# A nanobody at a surface loop of Endonuclease VII

A lone aspartate ends a largely nonpolar stretch of loop in the target, Endonuclease VII from an unclassified Emalynvirus. A 116-residue nanobody is modelled against this loop. All structures and effects on binding here are computed estimates, not measurements.

Target: MTPTLCKCGCGKEAVSKHKGRRQAVYASRECYDRRRVKSGPRCGHDPRWHRSQKCGLCSRARRFARLYGIDPEKVLALPNPVFCLICGADFDLDHPPCLDHDHGTKRLRGWLCNRCNAGIAMFDDEPDRLMNAAEYVARSHWGTKTEVPGDTVVSPVELRRWLSVRA

Starting nanobody: EVQLQASGGGLVQAGGSLRLSCAASRSLSDFYRLGWYRQAPGKQRELVASILLSGSTYYPDSVKGRFAISRDNAENTVYLQMNSLKPEDTAVYYCNTSLTPTEQFWGQGTQVTVSS

Here is the predicted structure of the unmutated complex.
């Protein structure tokens, strides 16, 4: 009878704890702990995305590939996203990345947070429109010295009257 | 290859200030993002400040208005100015750089302790 060897590959005999249960296939608790770490998802993604044997980023990439008819291996070959390319915020399980693509060409652009992805979509992904918006925000004062009173909250009635003035 | 040397940690009273420094072995303009993380005992490492090549900065709500990231390209050094420090800011602070969204490099940690 050949003794069962530890699954971690150390060459020691495995130690069984309980008859009739899933037998221990490891020589020690230390061997088990070492094997458990090595047996997680084998993708290159940050362990924060791993739960048991699954990677949340891999799952999102495969779902995206199915939705848009793209080879899953090409989507999985994209760089592992750590942060939003527009705002620089880190991704996490509560703020997962969005995979961004060009709707016309279906070319992949990268990973963005939900807010940045939605923001560029509001400008129809048009670079010139985005640049115009940035210039507007950076120097916009309506070309005059007219100011809305600072710190004053305009009531809904006043705002409606203000907007309804006819030319 | 990138080497990062963080310094400037220490003990400080609540309400005080510290400035952390991180010297890089190559030009800061090579990196898409420069960042500072912290990790308190028993907690996950968290980003507390980042600056993109464009100059755009990000701060989580927990430190916004109190922490400021900056860089000095002539000295190849990234700074974290920490003001109005609280006991909950006690952690090991790490600097981090990213050549690309996936190629990250880490410095040694520096301990910051804020006493009440």
């Amino acid at each position: 009878m050949t003794p069962t060897l530890c699954k971690c590959g150390c060459g020691k005999e495995a130690v069984s704890k309980h008859k009739g249960r899933r037998q221990a296939v490891y020589a020690s608790r230390e061997c088990y702990d070492r094997r458990r770490v090595k047996s997680g998802p084998r993708c290159g993604h940050d362990p924060r995305w791993h739960r048991s044997q699954k990677c949340g980023l891999c799952s999102r990439a495969r779902r995206f590939a199915r939705l848009y008819g793209i080879d899953p291996e090409k989507v999985l070959a994209l760089p592992n996203p750590v942060f939003c390319l527009i705002c620089g915020a880190d991704f996490d399980l509560d703020h997962p990345p969005c995979l961004d693509h060009d709707h016309g060409t279906k070319r992949l652009r990268g990973w963005l947070c939900n807010r940045c992805n939605a923001g560029i979509a509001m400008f129809d992904d048009e670079p010139d429109r985005l640049m115009n918006a940035a210039e507007y925000v950076a120097r916009s004062h309506w070309g005059t010295k007219t100011e809305v009173p600072g710190d004053t909250v305009v009531s809904p009635v006043e705002l409606r009257r203000w907007l309804s003035v006819r030319a | 290859e990138v080497q990062l040397q963080a310094s400037g940690g220490g003990l400080v009273q609540a309400g005080g200030s510290l400035r952390l420094s991180c010297a890089a072995s190559r030009s800061l303009s090579d990196f898409y993002r420069l960042g500072w993380y912290r990790q308190a005992p028993g907690k996950q490492r968290e980003l507390v400040a980042s600056i993109l090549l464009s100059g755009s900065t990000y701060y989580p709500d927990s430190v916004k208005g109190r922490f400021a990231i900056s860089r000095d390209n002539a000295e190849n050094t990234v700074y974290l100015q920490m003001n109005s420090l609280k006991p909950e800011d006690t952690a090991v602070y790490y600097c981090n750089t990213s050549l690309t969204p996936t190629e990250q490099f880490w410095g040694q940690g520096t301990q910051v302790t804020v006493s009440s």

Residues are numbered sequentially along each chain, not by an antibody scheme. The aspartate is target Asp90, which meets binder Arg33, Tyr37 and Leu47. The binder's CDR2 loop lies near target Gly88 and Ala89, CDR1 covers Phe83 and Leu85, and CDR3 reaches toward Pro79. Each mutant is compared with the parent sequence, the best design up to that point.

## CDR3 and CDR1 around target Phe83

The predicted effect of Ser98Glu/Pro101Val/Thr102Glu, all in CDR3, is that binding gets much weaker. In the parent, Ser98 rests on target Phe83, Pro101 on Leu85, and Thr102 on Pro79 and Asn80. The mutant cannot be placed reliably, so its contacts are unknown. Glutamates may suit this greasy surface poorly, but no substitution is isolated.

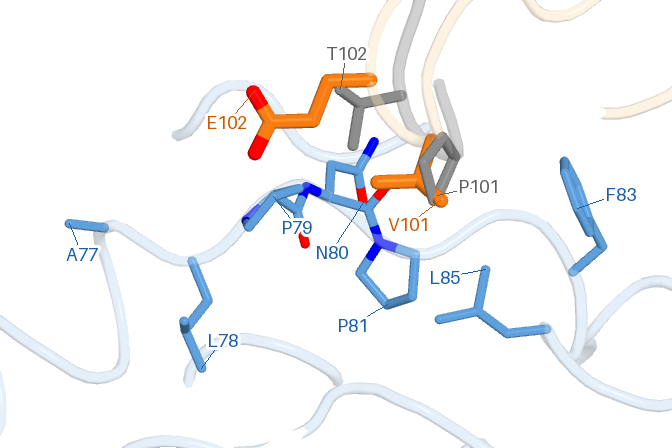
Thr102Glu and Pro101Val overlaid on the parent pose near target Pro79, Asn80 and Leu85, with old side chains gray, new ones orange and target residues blue. These views use one predicted model apiece and draw its polar contacts as dashes; some don't hold up in repeat predictions, and the text doesn't count them.

Swap in Arg33Val/Ser98Phe/Pro101Met and the nanobody is predicted to be a far weaker binder. Parent Arg33, in CDR1, lies against target Phe83 and Gly88, hydrogen-bonds to the Gly88 backbone and forms a salt bridge with Asp90. Valine can make neither polar bond, and phenylalanine may crowd position 98. No dependable pose emerges to separate these possibilities.

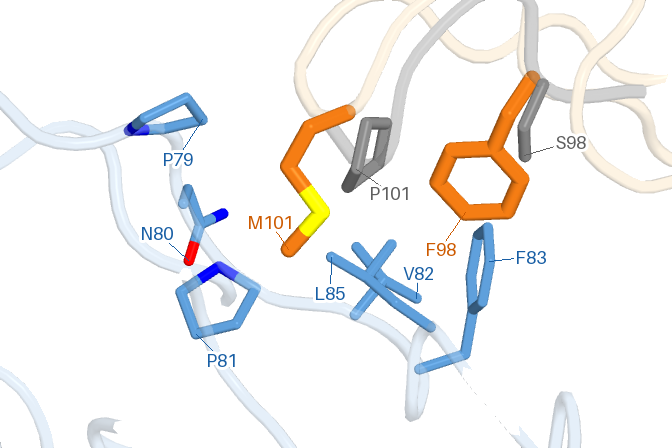
Pro101Met and Ser98Phe overlaid on the parent pose near target Phe83 and Leu85.

What Ser29Leu does to predicted binding is leave it about as is. Neither side chain at this CDR1 position keeps steady contact with the target, so the added nonpolar surface presumably has nothing to cover. The parent keeps serine.

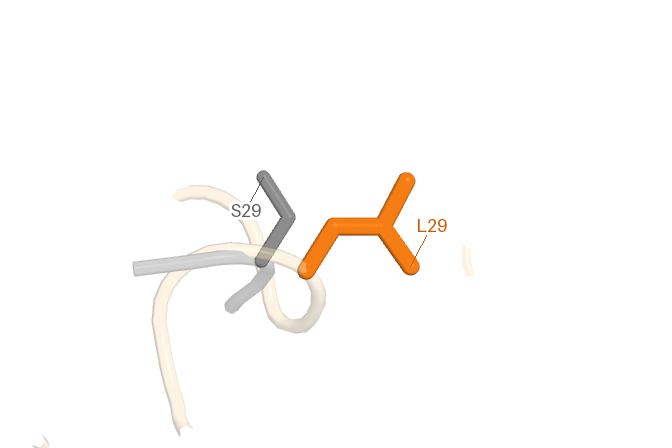
Ser29Leu, with no target residue close enough to be drawn.

## The surface from target Leu85 to Gly88

Leu52Tyr is predicted to be highly detrimental to binding, relative to the parent sequence. Leu52, in CDR2, sits against target Gly88, whose lack of a side chain allows a close approach to the backbone. A rigid ring may not fit there, though the mutant's placement is too uncertain to show a clash.

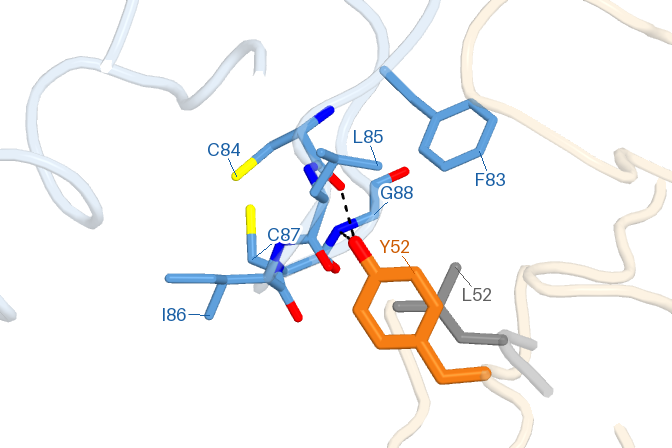
Leu52Tyr beside target Ile86, Cys87 and Gly88.

The expected effect of Arg33Trp/Leu52Gln/Ser98Val is that binding gets much weaker, and the model finds no convincing arrangement. Tryptophan lacks the charge that pairs with target Asp90, glutamine makes the contact with Gly88 polar, and valine adds a branch beside Phe83. Any of these could contribute.

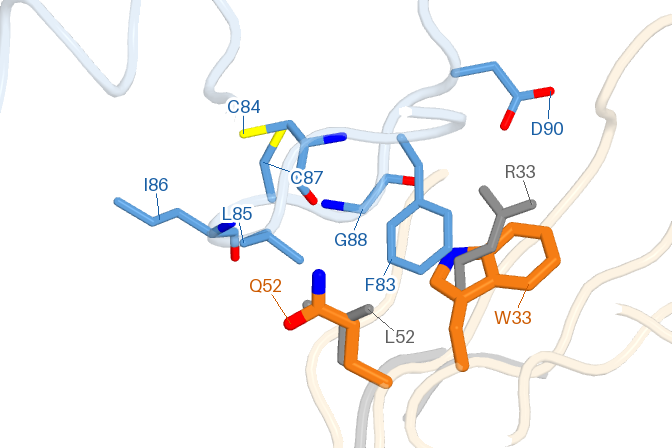
Leu52Gln and Arg33Trp overlaid on the parent pose near target Phe83, Gly88 and Asp90.

Swap in Pro101Asn and the nanobody ends up a stronger binder in the prediction. Proline at this CDR3 position contacts only target Leu85. Asparagine keeps that contact, adds one with Phe83 and hydrogen-bonds to the Phe83 backbone, while its own backbone bonds to that of Val82. Replacing proline frees a backbone NH and loosens the loop, which plausibly allows this pairing. Asn101 joins the parent sequence.

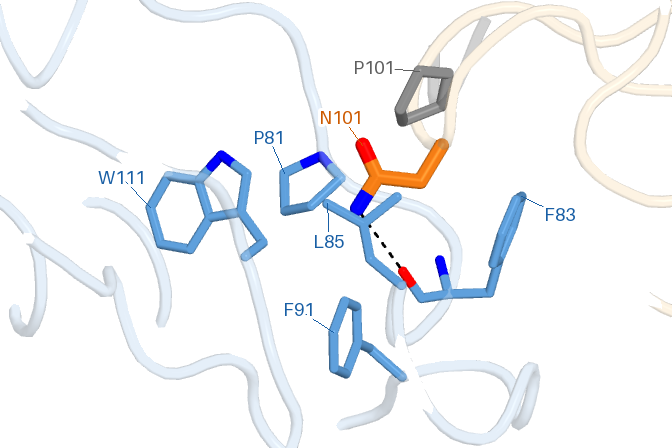
Pro101Asn near target Pro81, Phe83 and Leu85.

What Leu52Phe is expected to do to binding is weaken it. Leucine's contact with target Gly88 gives way to an uncertain pose. Since phenylalanine lacks tyrosine's hydroxyl and still loses ground, the ring itself seems a poor match.

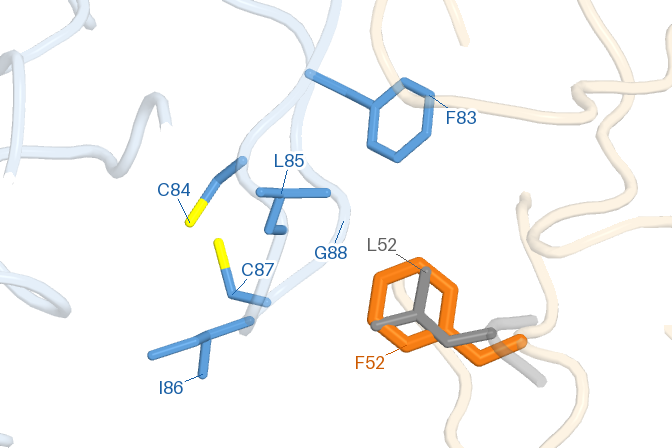
Leu52Phe beside target Ile86, Cys87 and Gly88.

Leu52Pro is expected to be very damaging to binding, and leaves the complex poorly defined. Proline has less reach toward target Gly88 and may distort CDR2. With both larger and smaller replacements faring worse, leucine's particular shape appears to matter.

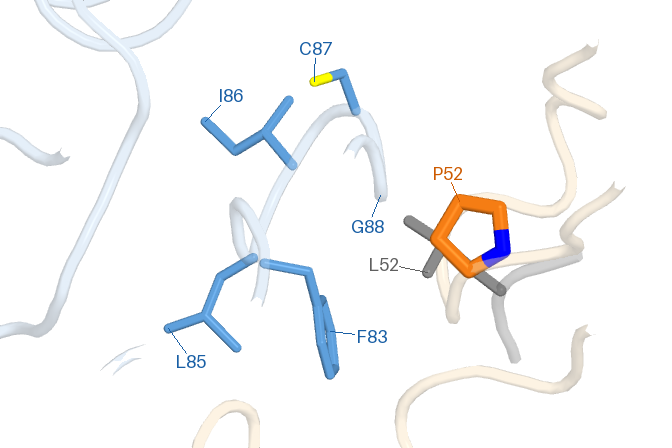
Leu52Pro near target Leu85, Ile86 and Gly88.

## The approach to target Ala89 and Asp90

The computed effect of Ser50Glu/Ser98Thr/Thr100Glu is a steep fall in binding. In the parent, Ser50 of CDR2 hydrogen-bonds to the target Gly88 backbone, while Ser98 contacts Phe83 and Thr100 of CDR3 only grazes it. The mutant has no trustworthy pose. Glu50 could both lose the hydrogen bond and repel nearby Asp90, but it is not tested alone.

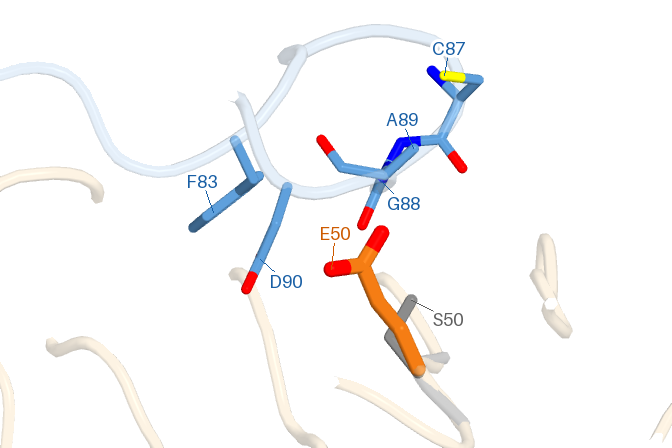
Ser50Glu overlaid on the parent pose near target Gly88, Ala89 and Asp90.

Swap in Ser56Asn/Tyr58Arg/Asn101Lys and the modelled nanobody becomes a much weaker binder. In the parent's CDR2, Ser56 brushes target Ile86 and Tyr58 leans on Ala89. The mutant puts positive charges where Tyr58 and Asn101 meet nonpolar side chains, which may be costly. Its position on the target is unresolved, and the cause remains open.

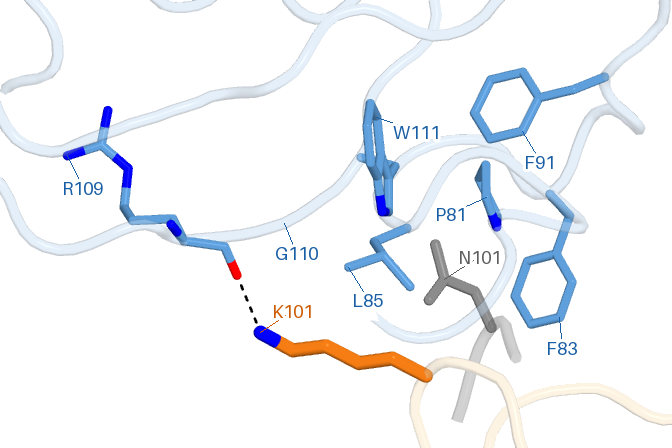
Asn101Lys near target Phe83, Leu85 and Trp111.

What Tyr32Phe/Arg33Leu/Asn101Met does to computed binding is weaken it greatly. Parent Tyr32, in CDR1, covers target Phe83 and Leu85 and hydrogen-bonds to the Leu85 backbone. All three substitutions remove polar side-chain groups, and no reliable complex forms in the model. Nonpolar bulk may be a poor exchange for directional bonds, though the individual costs are unknown.

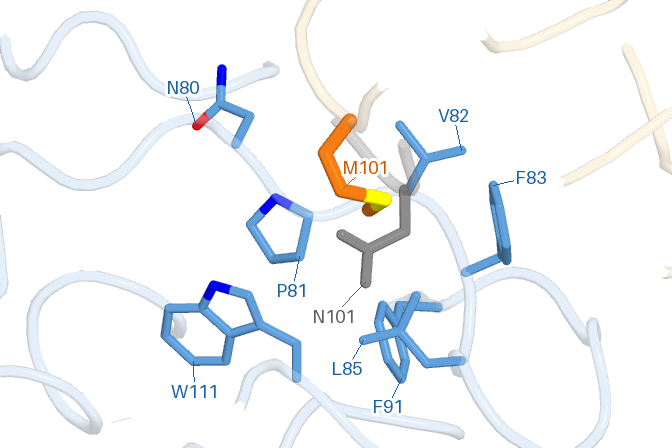
Asn101Met overlaid on the parent pose near target Val82, Phe83 and Leu85.

Arg33Tyr alone is predicted to be severely detrimental to binding, relative to the parent sequence, and its pose is doubtful. Tyrosine offers a ring for target Phe83 and a hydrogen-bond donor, but no positive charge for Asp90. That points to the salt bridge as important.

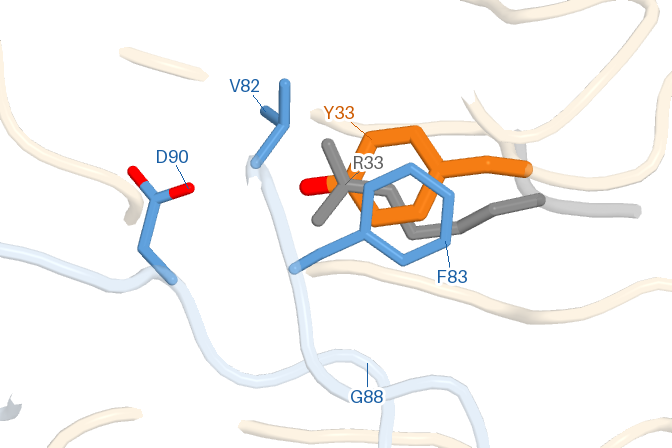
Arg33Tyr among target Phe83, Gly88 and Asp90.

The predicted effect of Arg33Thr is that binding gets far weaker, again without a settled pose. Threonine is small, so excess bulk is unlikely to explain every loss here. All the replacements tried lack arginine's charge and its long, flexible reach to target Gly88 and Asp90.

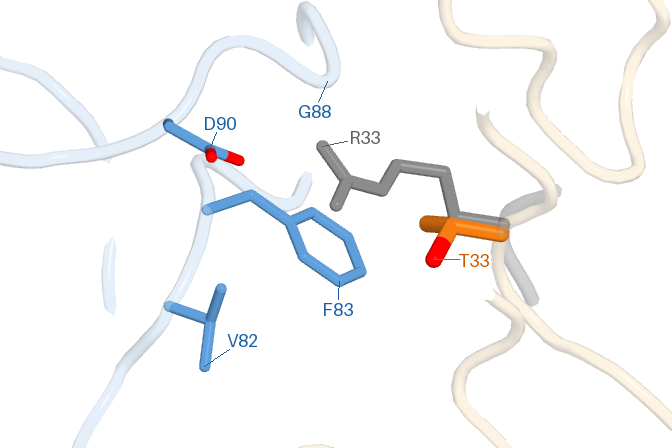
Arg33Thr overlaid on the parent pose near target Phe83, Gly88 and Asp90.

Swap in Ser50Arg and the nanobody is expected to bind much more weakly. A positive charge near target Asp90 might seem attractive, yet serine's short hydrogen bond to Gly88 is traded for an ill-defined complex. Mutants with long side chains of either charge at position 50 both fare badly, suggesting limited room.

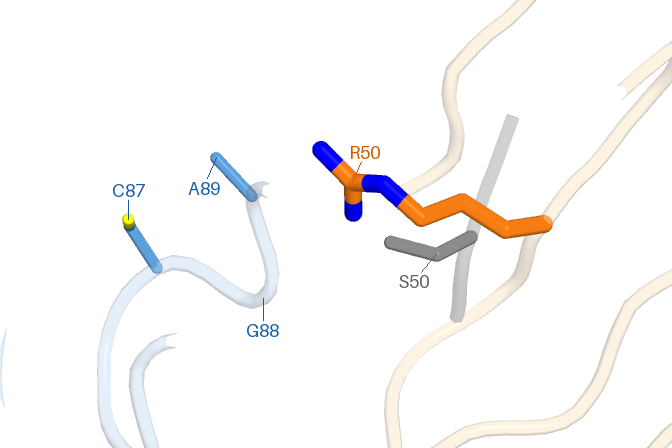
Ser50Arg beside target Cys87, Gly88 and Ala89.

## CDR3 along target Pro79 to Leu85

What Thr102Phe does to predicted binding is strengthen it. Threonine reaches only target Pro79 and Asn80. Phenylalanine keeps both and extends over Pro81, Val82, Phe83, Leu85 and Trp111. The pose shifts, and binder Asn101 loses its hydrogen bonds to Val82 and Phe83 along with its packing against Phe83. Burying a ring in this nonpolar patch apparently outweighs those losses. Phe102 is carried forward.

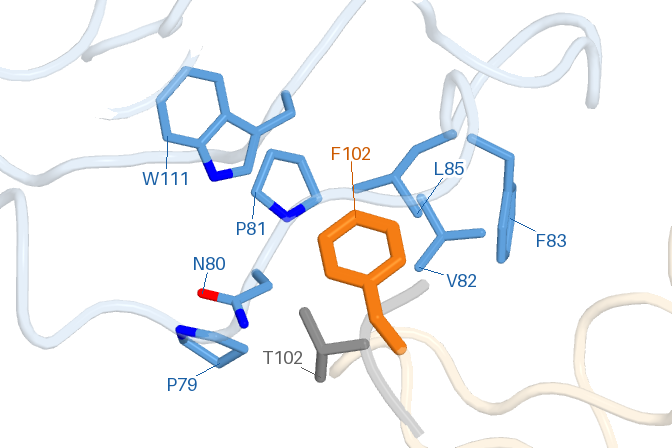
Thr102Phe among target Pro79, Pro81, Phe83, Leu85 and Trp111, with the old binder overlaid on the new pose.

Ser98Ala/Leu99Thr/Thr100Glu, all in CDR3, is expected to be beneficial for binding. Ala98 rests on target Phe83 as serine does, and positions 99 and 100 still only skim Phe83 and Leu85, respectively. The contacts do not explain the gain, and no single substitution can take credit. Glu100 is evidently tolerated here, although it also appears in the discarded mutant carrying Glu50. All three are kept.

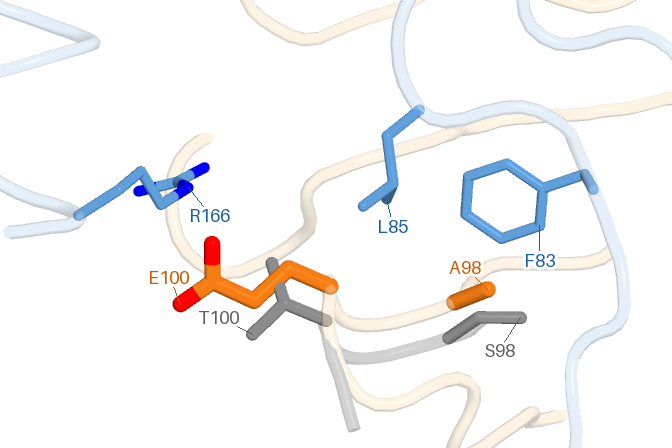
Ser98Ala and Thr100Glu near target Phe83, Leu85 and Arg166.

## The whole interface

The best design carries Ser98Ala/Leu99Thr/Thr100Glu/Pro101Asn/Thr102Phe. It is predicted to bind far better than the starting nanobody, with moderate confidence in the interface. Binder Asn101 now lies against target Pro79, Phe102 no longer reaches Trp111, and Leu52 spans Ile86 to Gly88.

Final nanobody: EVQLQASGGGLVQAGGSLRLSCAASRSLSDFYRLGWYRQAPGKQRELVASILLSGSTYYPDSVKGRFAISRDNAENTVYLQMNSLKPEDTAVYYCNTATENFEQFWGQGTQVTVSS

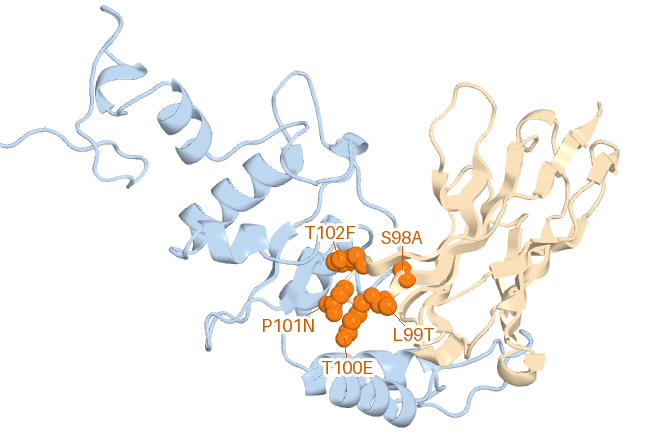
The whole final complex, with the target pale blue, the binder pale orange and side chains that differ from the start as orange spheres.

The predictions favor a binder that holds the Gly88 to Asp90 end of the target loop with precise polar contacts. That means arginine at binder position 33 for the salt bridge, a small hydrogen-bonding serine at 50, and leucine at 52. Tyr32, Tyr37, Leu47 and Tyr58 complete the modelled interface, though none is varied alone.

At the Pro79 to Leu85 end, they favor an aromatic ring at binder position 102. Asparagine is preferred to proline at 101, although its hydrogen bonds do not survive the shift in pose. A small residue seems safest at 98, where larger ones are tried only in combinations.

The changes to avoid are removing Arg33, lengthening Ser50, and placing an aromatic ring or proline at 52. Added nonpolar surface is predicted to pay off where the target offers a matching patch, as it does for Phe102.